The target is the tautomerase cis-CaaD-like domain-containing protein from Nocardia.

Target sequence: MPLWHIYHPADTYSDQDKQDFARDITALYTKFGLPDFYVVVLFREIDESSIYVAGRPARDTVRIVVEHLARHLDDPDMRRRSTQALNAIMEPYTGGRGLHWEFHTYESPRDLWMIAGQFPPDAGSEAEQAWARAGKPLPLSP

Starting nanobody, numbered sequentially along the chain: QVQLQESGGGLVQAGGSLRLSCAASGSITDGDQAGWYRQAPGKQREFVAISYEDIKKYAGSVKGRFTISRDNAKNTVYLQMNSLEPEDTAVYYCNVKKGNYEYWGQGTQVTVSA

Here is the predicted structure of the unmutated complex.
């Protein structure tokens, strides 16, 4: 499950911006066959008096944390390419608006992840494809 | 060092089309980010379009009217601009990010008359 925490000051993103940004993020993952409901985006508004960079109060700063549950890239070149793809998705909403911004990605093991009380099916399995078509978790049958 | 040179700007009537080109002096690959930005007089530079591998993203104001593309064999980035409006009047800048370095062209003027 891709989990995105987008920490931003008040008045950085309109409701339309949030909708557009979340759609762009979701499309990145669904083109590789992931169910769309795996993608969770949390916009986390932070009071500007609570954001510090270089030991100073910071305005117009966005910090993004991306967690890839059950995804593990071992090859450093593939990691860099994945990171560049995330950067390209973020650019219209960050650097393209002249904001100071930074992000990083971390990965978590699949066996520490549940959806609706179930361990999700294996990546690329018929069961996962069925979840993708349904747009929701389905009971897994023996 | 990569040098970027934009071309294809000019004067066009509203509803018209233009195709901007950005020629790079060095190699551009799908692993390099290419983009277009624009700046109208008295305004800050704004994002127009970005391309990285198979990812293409556009500013909301140009979505559906503009298309970014590239020909890596010719080290060239394009912006096809259709259904132009007076609000599209600006200097258009090509941008390439290659590794840790960012390169900008000098810009090409696009003027859309009513």
């Amino acid at each position: 499950m891709p989990l995105w925490h987008i920490y931003h000051p008040a008045d950085t993103y309109s409701d339309q911006d949030k909708q557009d940004f979340a759609r762009d993020i979701t499309a990145l993952y669904t083109k590789f066959g992931l169910p769309d409901f795996y993608v969770v985006v949390l916009f986390r508004e932070i009071d500007e008096s609570s954001i510090y960079v270089a030991g100073r109060p910071a305005r117009d700063t966005v910090r993004i944390v991306v967690e890839h549950l059950a995804r593990h890239l071992d090859d450093p070149d593939m990691r860099r390419r994945s990171t560049q793809a995330l950067n390209a998705i973020m650019e219209p909403y960050t650097g393209g608006r002249g904001l100071h911004w930074e992000f990083h990605t971390y990965e978590s093991p699949r066996d520490l992840w549940m959806i609706a009380g179930q361990f999700p099916p294996d990546a690329g399995s018929e069961a996962e494809q069925a979840w993708a078509r349904a747009g929701k978790p389905l009971p897994l049958s023996p | 060092q990569v040098q970027l040179q934009e071309s294809g700007g000019g004067l066009v009537q509203a509803g018209g089309s233009l195709r901007l080109s950005c020629a790079a002096s060095g190699s551009i690959t799908d692993g390099d980010q290419a983009g277009w930005y624009r700046q109208a007089p008295g305004k800050q530079r704004e994002f127009v379009a970005i391309s990285y591998e198979d990812i293409k993203k556009y500013a909301g104001s140009v979505k559906g009217r503009f298309t970014i593309s590239r020909d890596n064999a010719k080290n060239t980035v394009y912006l096809q601009m259709n259904s132009l409006e007076p609000e599209d009047t600006a200097v258009y800048y090509c941008n390439v990010k290659k590794g840790n370095y960012e390169y900008w062209g000098q810009g090409t003027q696009v003027t859309v008359s009513a």

All structures and binding effects described here, however plausible, are computed rather than measured.

## Round 1: positions 31 and 55

Mutating the nanobody from G to K at position 31 and I to F at position 55 leaves predicted binding about the same, so the starting design remains the parent. In CDR1, G31 makes a backbone hydrogen bond to target Q84, which the lysine only grazes. In CDR2, I55 rests against target A85 and I89, while the larger phenylalanine meets D24, A88 and I89. Binder Q33 also gains contact with target A88, and binder K57 a hydrogen bond to target Y93. Gains and losses may simply cancel.

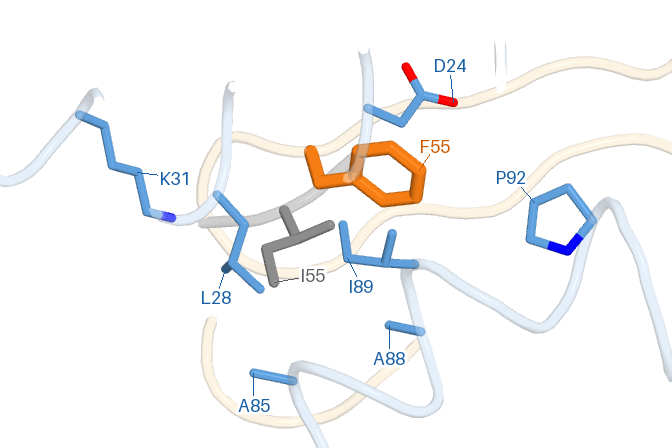
I to F at position 55, with the old side chain gray, the new one orange, and target residues including D24, A85, A88 and I89 blue. These views use one predicted model apiece and draw its polar contacts as dashes; the discussion ignores those that don't recur across predictions.

## Round 2: positions 33 and 57

With Q to K at position 33 and K to R at position 57, the nanobody is predicted to bind far more weakly. In the parent, Q33 hydrogen-bonds to target N87, while K57 forms a salt bridge with target D24 and lies against P92. The variant cannot be placed reliably on the target, so its contacts are unknown and neither mutation can be singled out.

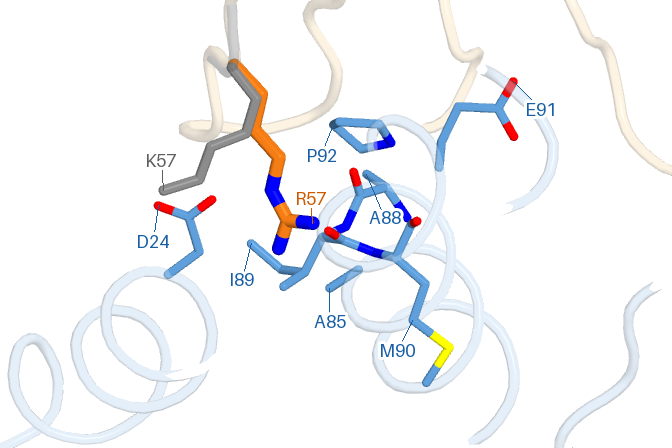
K to R at position 57, overlaid on the parent's pose near target D24 and P92.

## Round 3: positions 31 and 52

Combining G to F at position 31 with Y to T at position 52 makes predicted binding much weaker. The parent's Y52 covers target Q84 and A85 and hydrogen-bonds to Q84 and the R81 backbone. Threonine is probably too short to replace that ring, although no dependable pose emerges and the mutation at 31 may contribute.

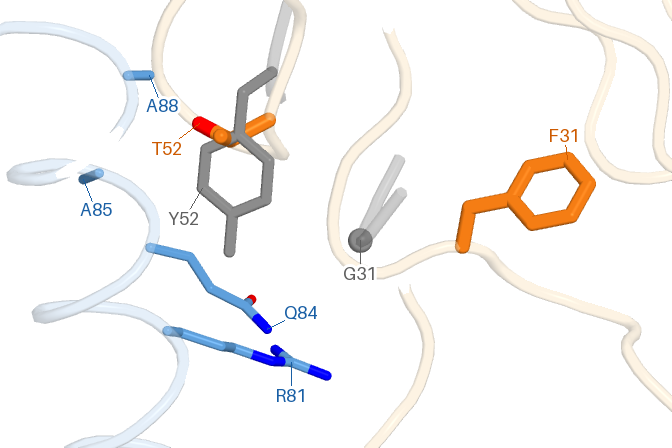
Y to T at position 52 and G to F at position 31, beside target R81, Q84 and A85.

## Round 4: positions 31 and 50

A variant carrying G to R at position 31 and I to M at position 50 is predicted to bind much more weakly. The parent's I50 sets a compact, branched side chain against target A88 and E91. Flexible methionine might fit there less well, but without a trustworthy model of the complex, its effect cannot be separated from the arginine's.

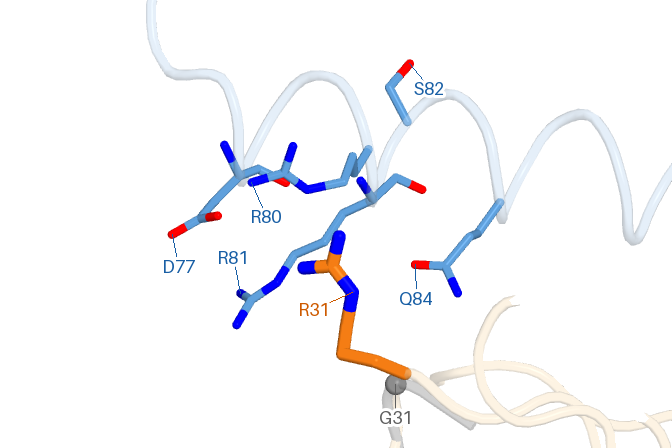
G to R at position 31, superimposed on the parent's pose near target D77, R81 and Q84.

## Round 5: position 55

On its own, I to R at position 55 sharply weakens predicted binding. The isoleucine contacts target A85 and I89, both nonpolar. The variant's placement is uncertain, but a long, charged side chain is likely a poor match for this hydrophobic patch.

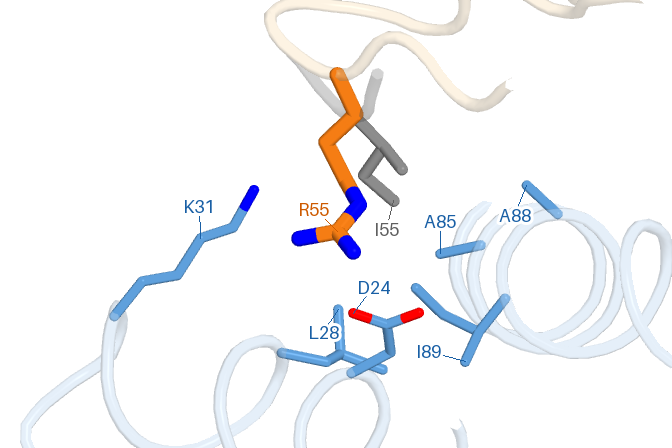
I to R at position 55, with target L28, A85 and I89.

## Round 6: position 52

After Y to D at position 52, the design is predicted to bind far more weakly. Aspartate removes the aromatic surface lying over target Q84 and A85, and no convincing bound arrangement is found. This suggests that the site needs the ring, disfavors a partly buried negative charge, or both.

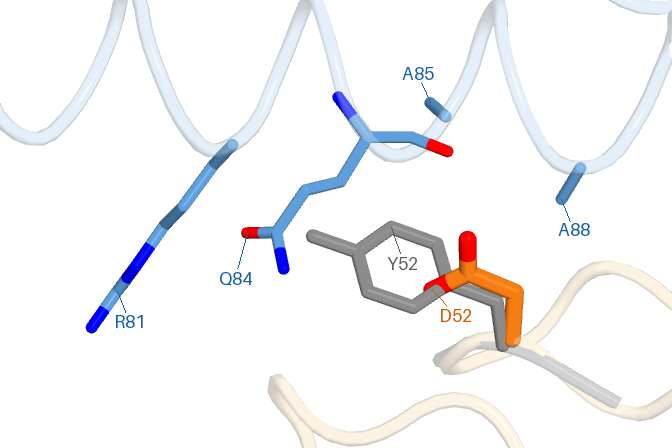
Y to D at position 52, laid onto the parent's pose beside target R81, Q84 and A85.

## Round 7: positions 31 and 52

Predicted binding falls steeply with G to P at position 31 and Y to P at position 52. Both original residues hydrogen-bond to target Q84. Proline has no backbone NH and restricts loop shape, so it could disturb either loop, besides removing the aromatic ring at 52. The modelled complex is too uncertain to distinguish these causes.

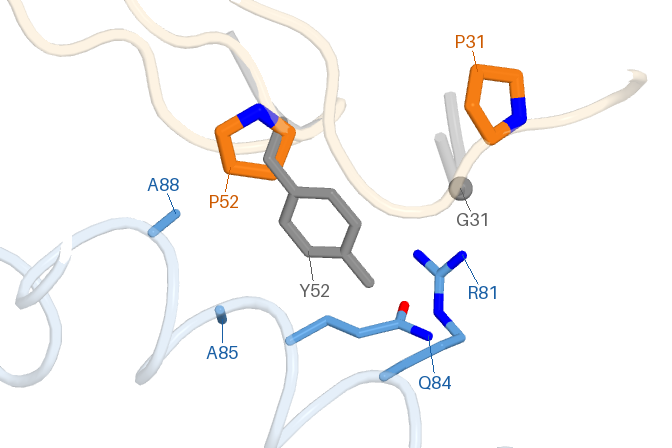
Y to P at position 52 and G to P at position 31, near target R81, Q84 and A85.

## Round 8: positions 50 and 57

The pair I to N at position 50 and K to W at position 57 yields a design predicted to bind much more weakly. Asparagine makes the side chain facing target A88 polar, and bulky tryptophan cannot keep the salt bridge to target D24. Either could matter, and the new contacts remain unresolved.

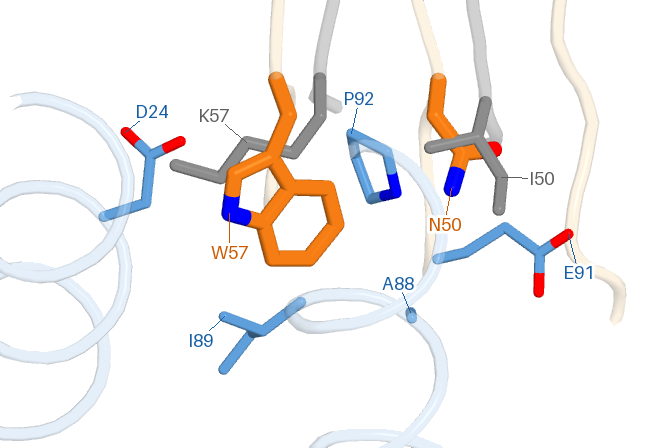
K to W at position 57 and I to N at position 50, with target D24, A88, E91 and P92.

## Round 9: positions 50 and 57

With I to L at position 50 and K to H at position 57, the nanobody is again predicted to bind far more weakly. Leucine stays hydrophobic but branches differently, which may spoil the fit against target A88 and E91. Histidine is shorter than lysine and mostly neutral, making it a less likely salt-bridge partner for target D24. There is no reliable pose to test either idea.

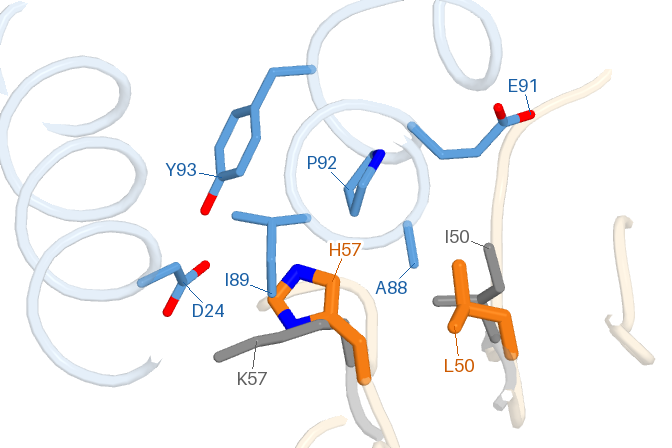
K to H at position 57 and I to L at position 50, near target D24, A88, E91 and P92.

## Round 10: position 50

Taken alone, I to N at position 50 greatly weakens predicted binding. This mutation could therefore account for round 8 without the tryptophan. Although the variant's position on the target is unclear, the result suggests that the isoleucine's nonpolar contact with target A88 and E91 matters.

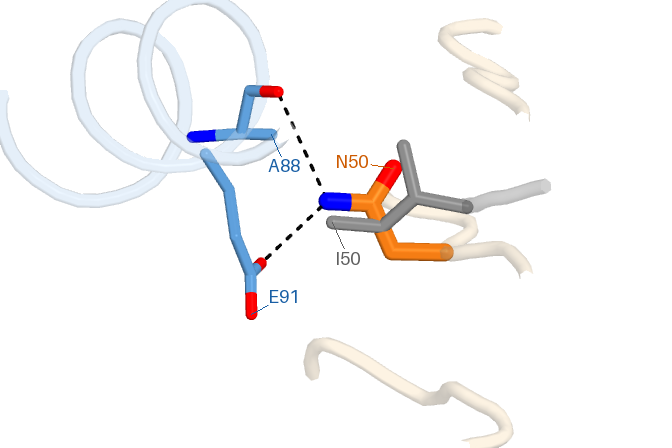
I to N at position 50, beside target A88 and E91.

## Round 11: positions 31 and 52

With G to R at position 31 and Y to F at position 52, the design is predicted to bind more tightly and becomes the parent. R31 trades the backbone hydrogen bond to target Q84 for a salt bridge with D77, and lies against target R81 despite their like charges. F52 loses the tyrosine's hydrogen bonds but keeps its ring on target Q84 and A85, suggesting that the ring matters more than the hydroxyl. Binder N100 also gains a hydrogen bond to target R80.

Neither mutation can take sole credit. Since arginine is accommodated here, however, methionine at 50 becomes the likelier cause of the loss in round 4.

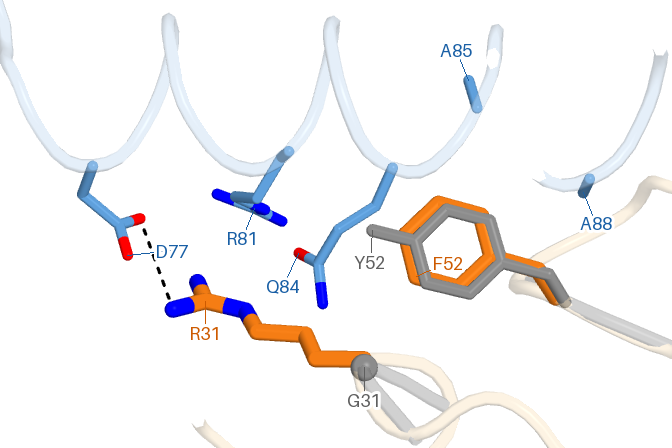
Y to F at position 52 and G to R at position 31, with target D77, R81, Q84 and A85.

## Round 12: position 55

Changing I to L at position 55 gives a variant predicted to bind more weakly than the new parent. Leucine keeps contact with target A85 but touches L28 in place of I89, which binder K57 now meets. The two side chains are similarly hydrophobic, so shape probably makes the difference.

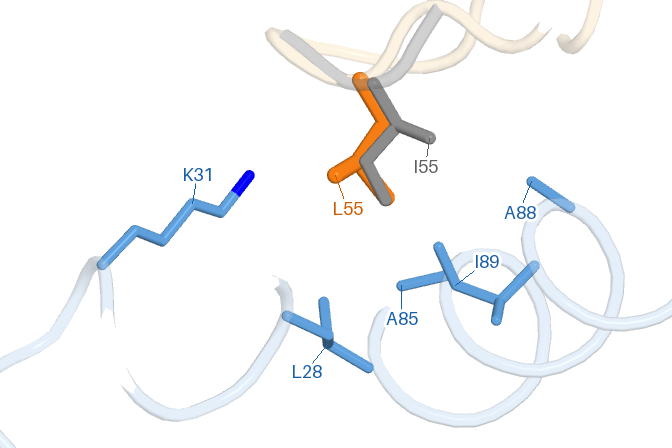
I to L at position 55, among target L28, A85 and I89.

## Round 13: positions 57 and 99

Predicted binding tightens with K to M at position 57 and G to D at position 99, and both are carried forward. M57 gives up the salt bridge but still touches target D24 and P92, and adds I89. Extra hydrophobic contact may outweigh the lost charge pair. Position 99, in CDR3, has no persistent target contact before or after, and the hydrogen bond from binder N100 to target R80 disappears. The contacts point toward methionine, but an indirect effect of D99 cannot be excluded.

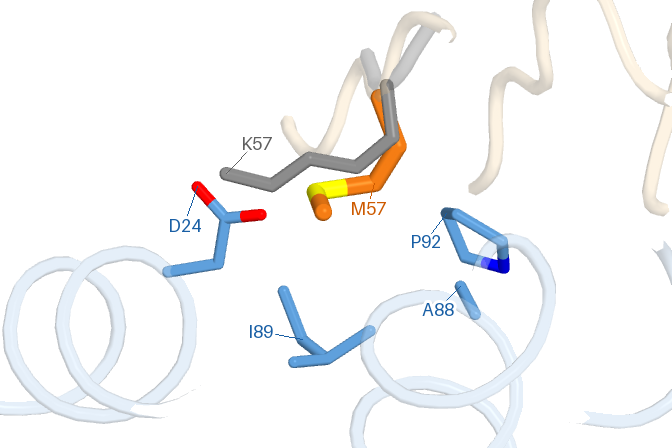
K to M at position 57, with target D24, I89 and P92.

## Round 14: positions 31 and 57

The variant with R to K at position 31 and M to N at position 57 is predicted to bind far more weakly. Lysine keeps the charge but may reach target D77 less well, while short, polar asparagine seems ill suited to target I89 and P92. With no credible pose, the cause stays open.

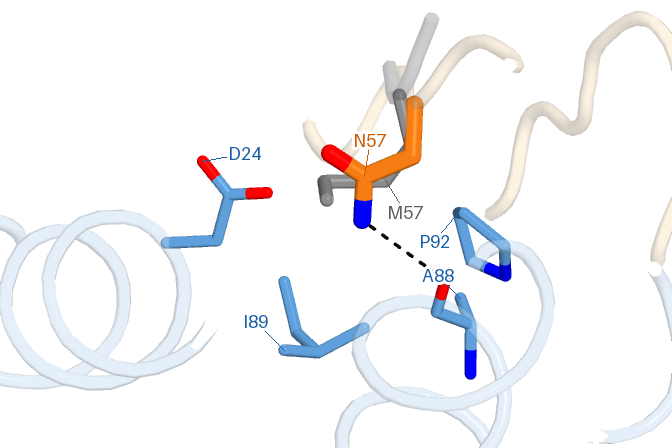
M to N at position 57, near target D24, I89 and P92.

## Round 15: position 33

Following Q to R at position 33, the nanobody is predicted to bind more tightly, and the mutation is kept. The glutamine's hydrogen bond to target N87 gives way to an arginine that lies along target E91 and forms a salt bridge with it. This single mutation accounts for the gain, probably through that combination of charge pairing and close contact.

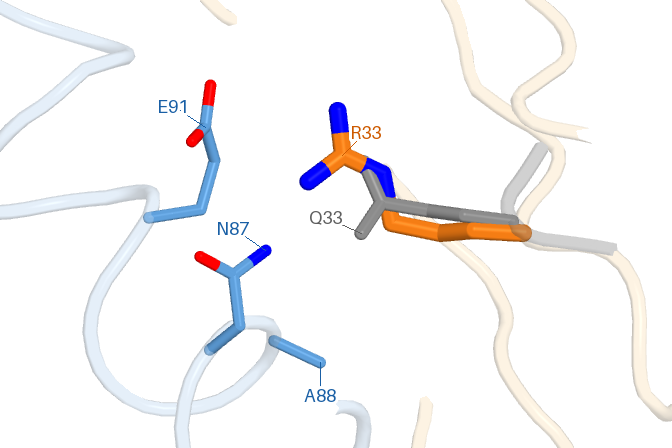
Q to R at position 33, with target N87, A88 and E91.

## What the target wants

The best design carries R31, R33, F52, M57 and D99, and is predicted to bind far more tightly than the start, with a confidently modelled interface.

Its sequence: QVQLQESGGGLVQAGGSLRLSCAASGSITDRDRAGWYRQAPGKQREFVAISFEDIKMYAGSVKGRFTISRDNAKNTVYLQMNSLEPEDTAVYYCNVKKDNYEYWGQGTQVTVSA

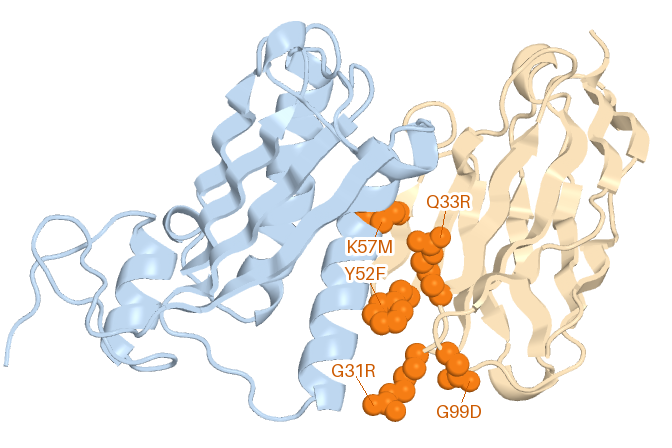
The whole final complex, with the target pale blue, the binder pale orange and the side chains that differ from the start as orange spheres.

On this helical surface, the predictions favor a hydrophobic center flanked by charge pairs. CDR2 supplies the center: isoleucine at 50 against target A88 and E91, an aromatic ring at 52 over Q84 and A85, isoleucine at 55 against A85 and I89, and methionine at 57 against D24, I89 and P92. Around it, binder R31, R33 and D54 pair with target D77, E91 and K31, respectively. In the binder's framework, Y37 hydrogen-bonds to target E91 and F47 contacts target E91, P92 and G96, though these two positions, like 54, are never varied.

The predictions argue against polar asparagine at 50, charged arginine at 55 and losing the aromatic ring at 52. Even leucine at 55 is disfavored, so a side chain in the center is expected to need a matching shape as well as a nonpolar surface.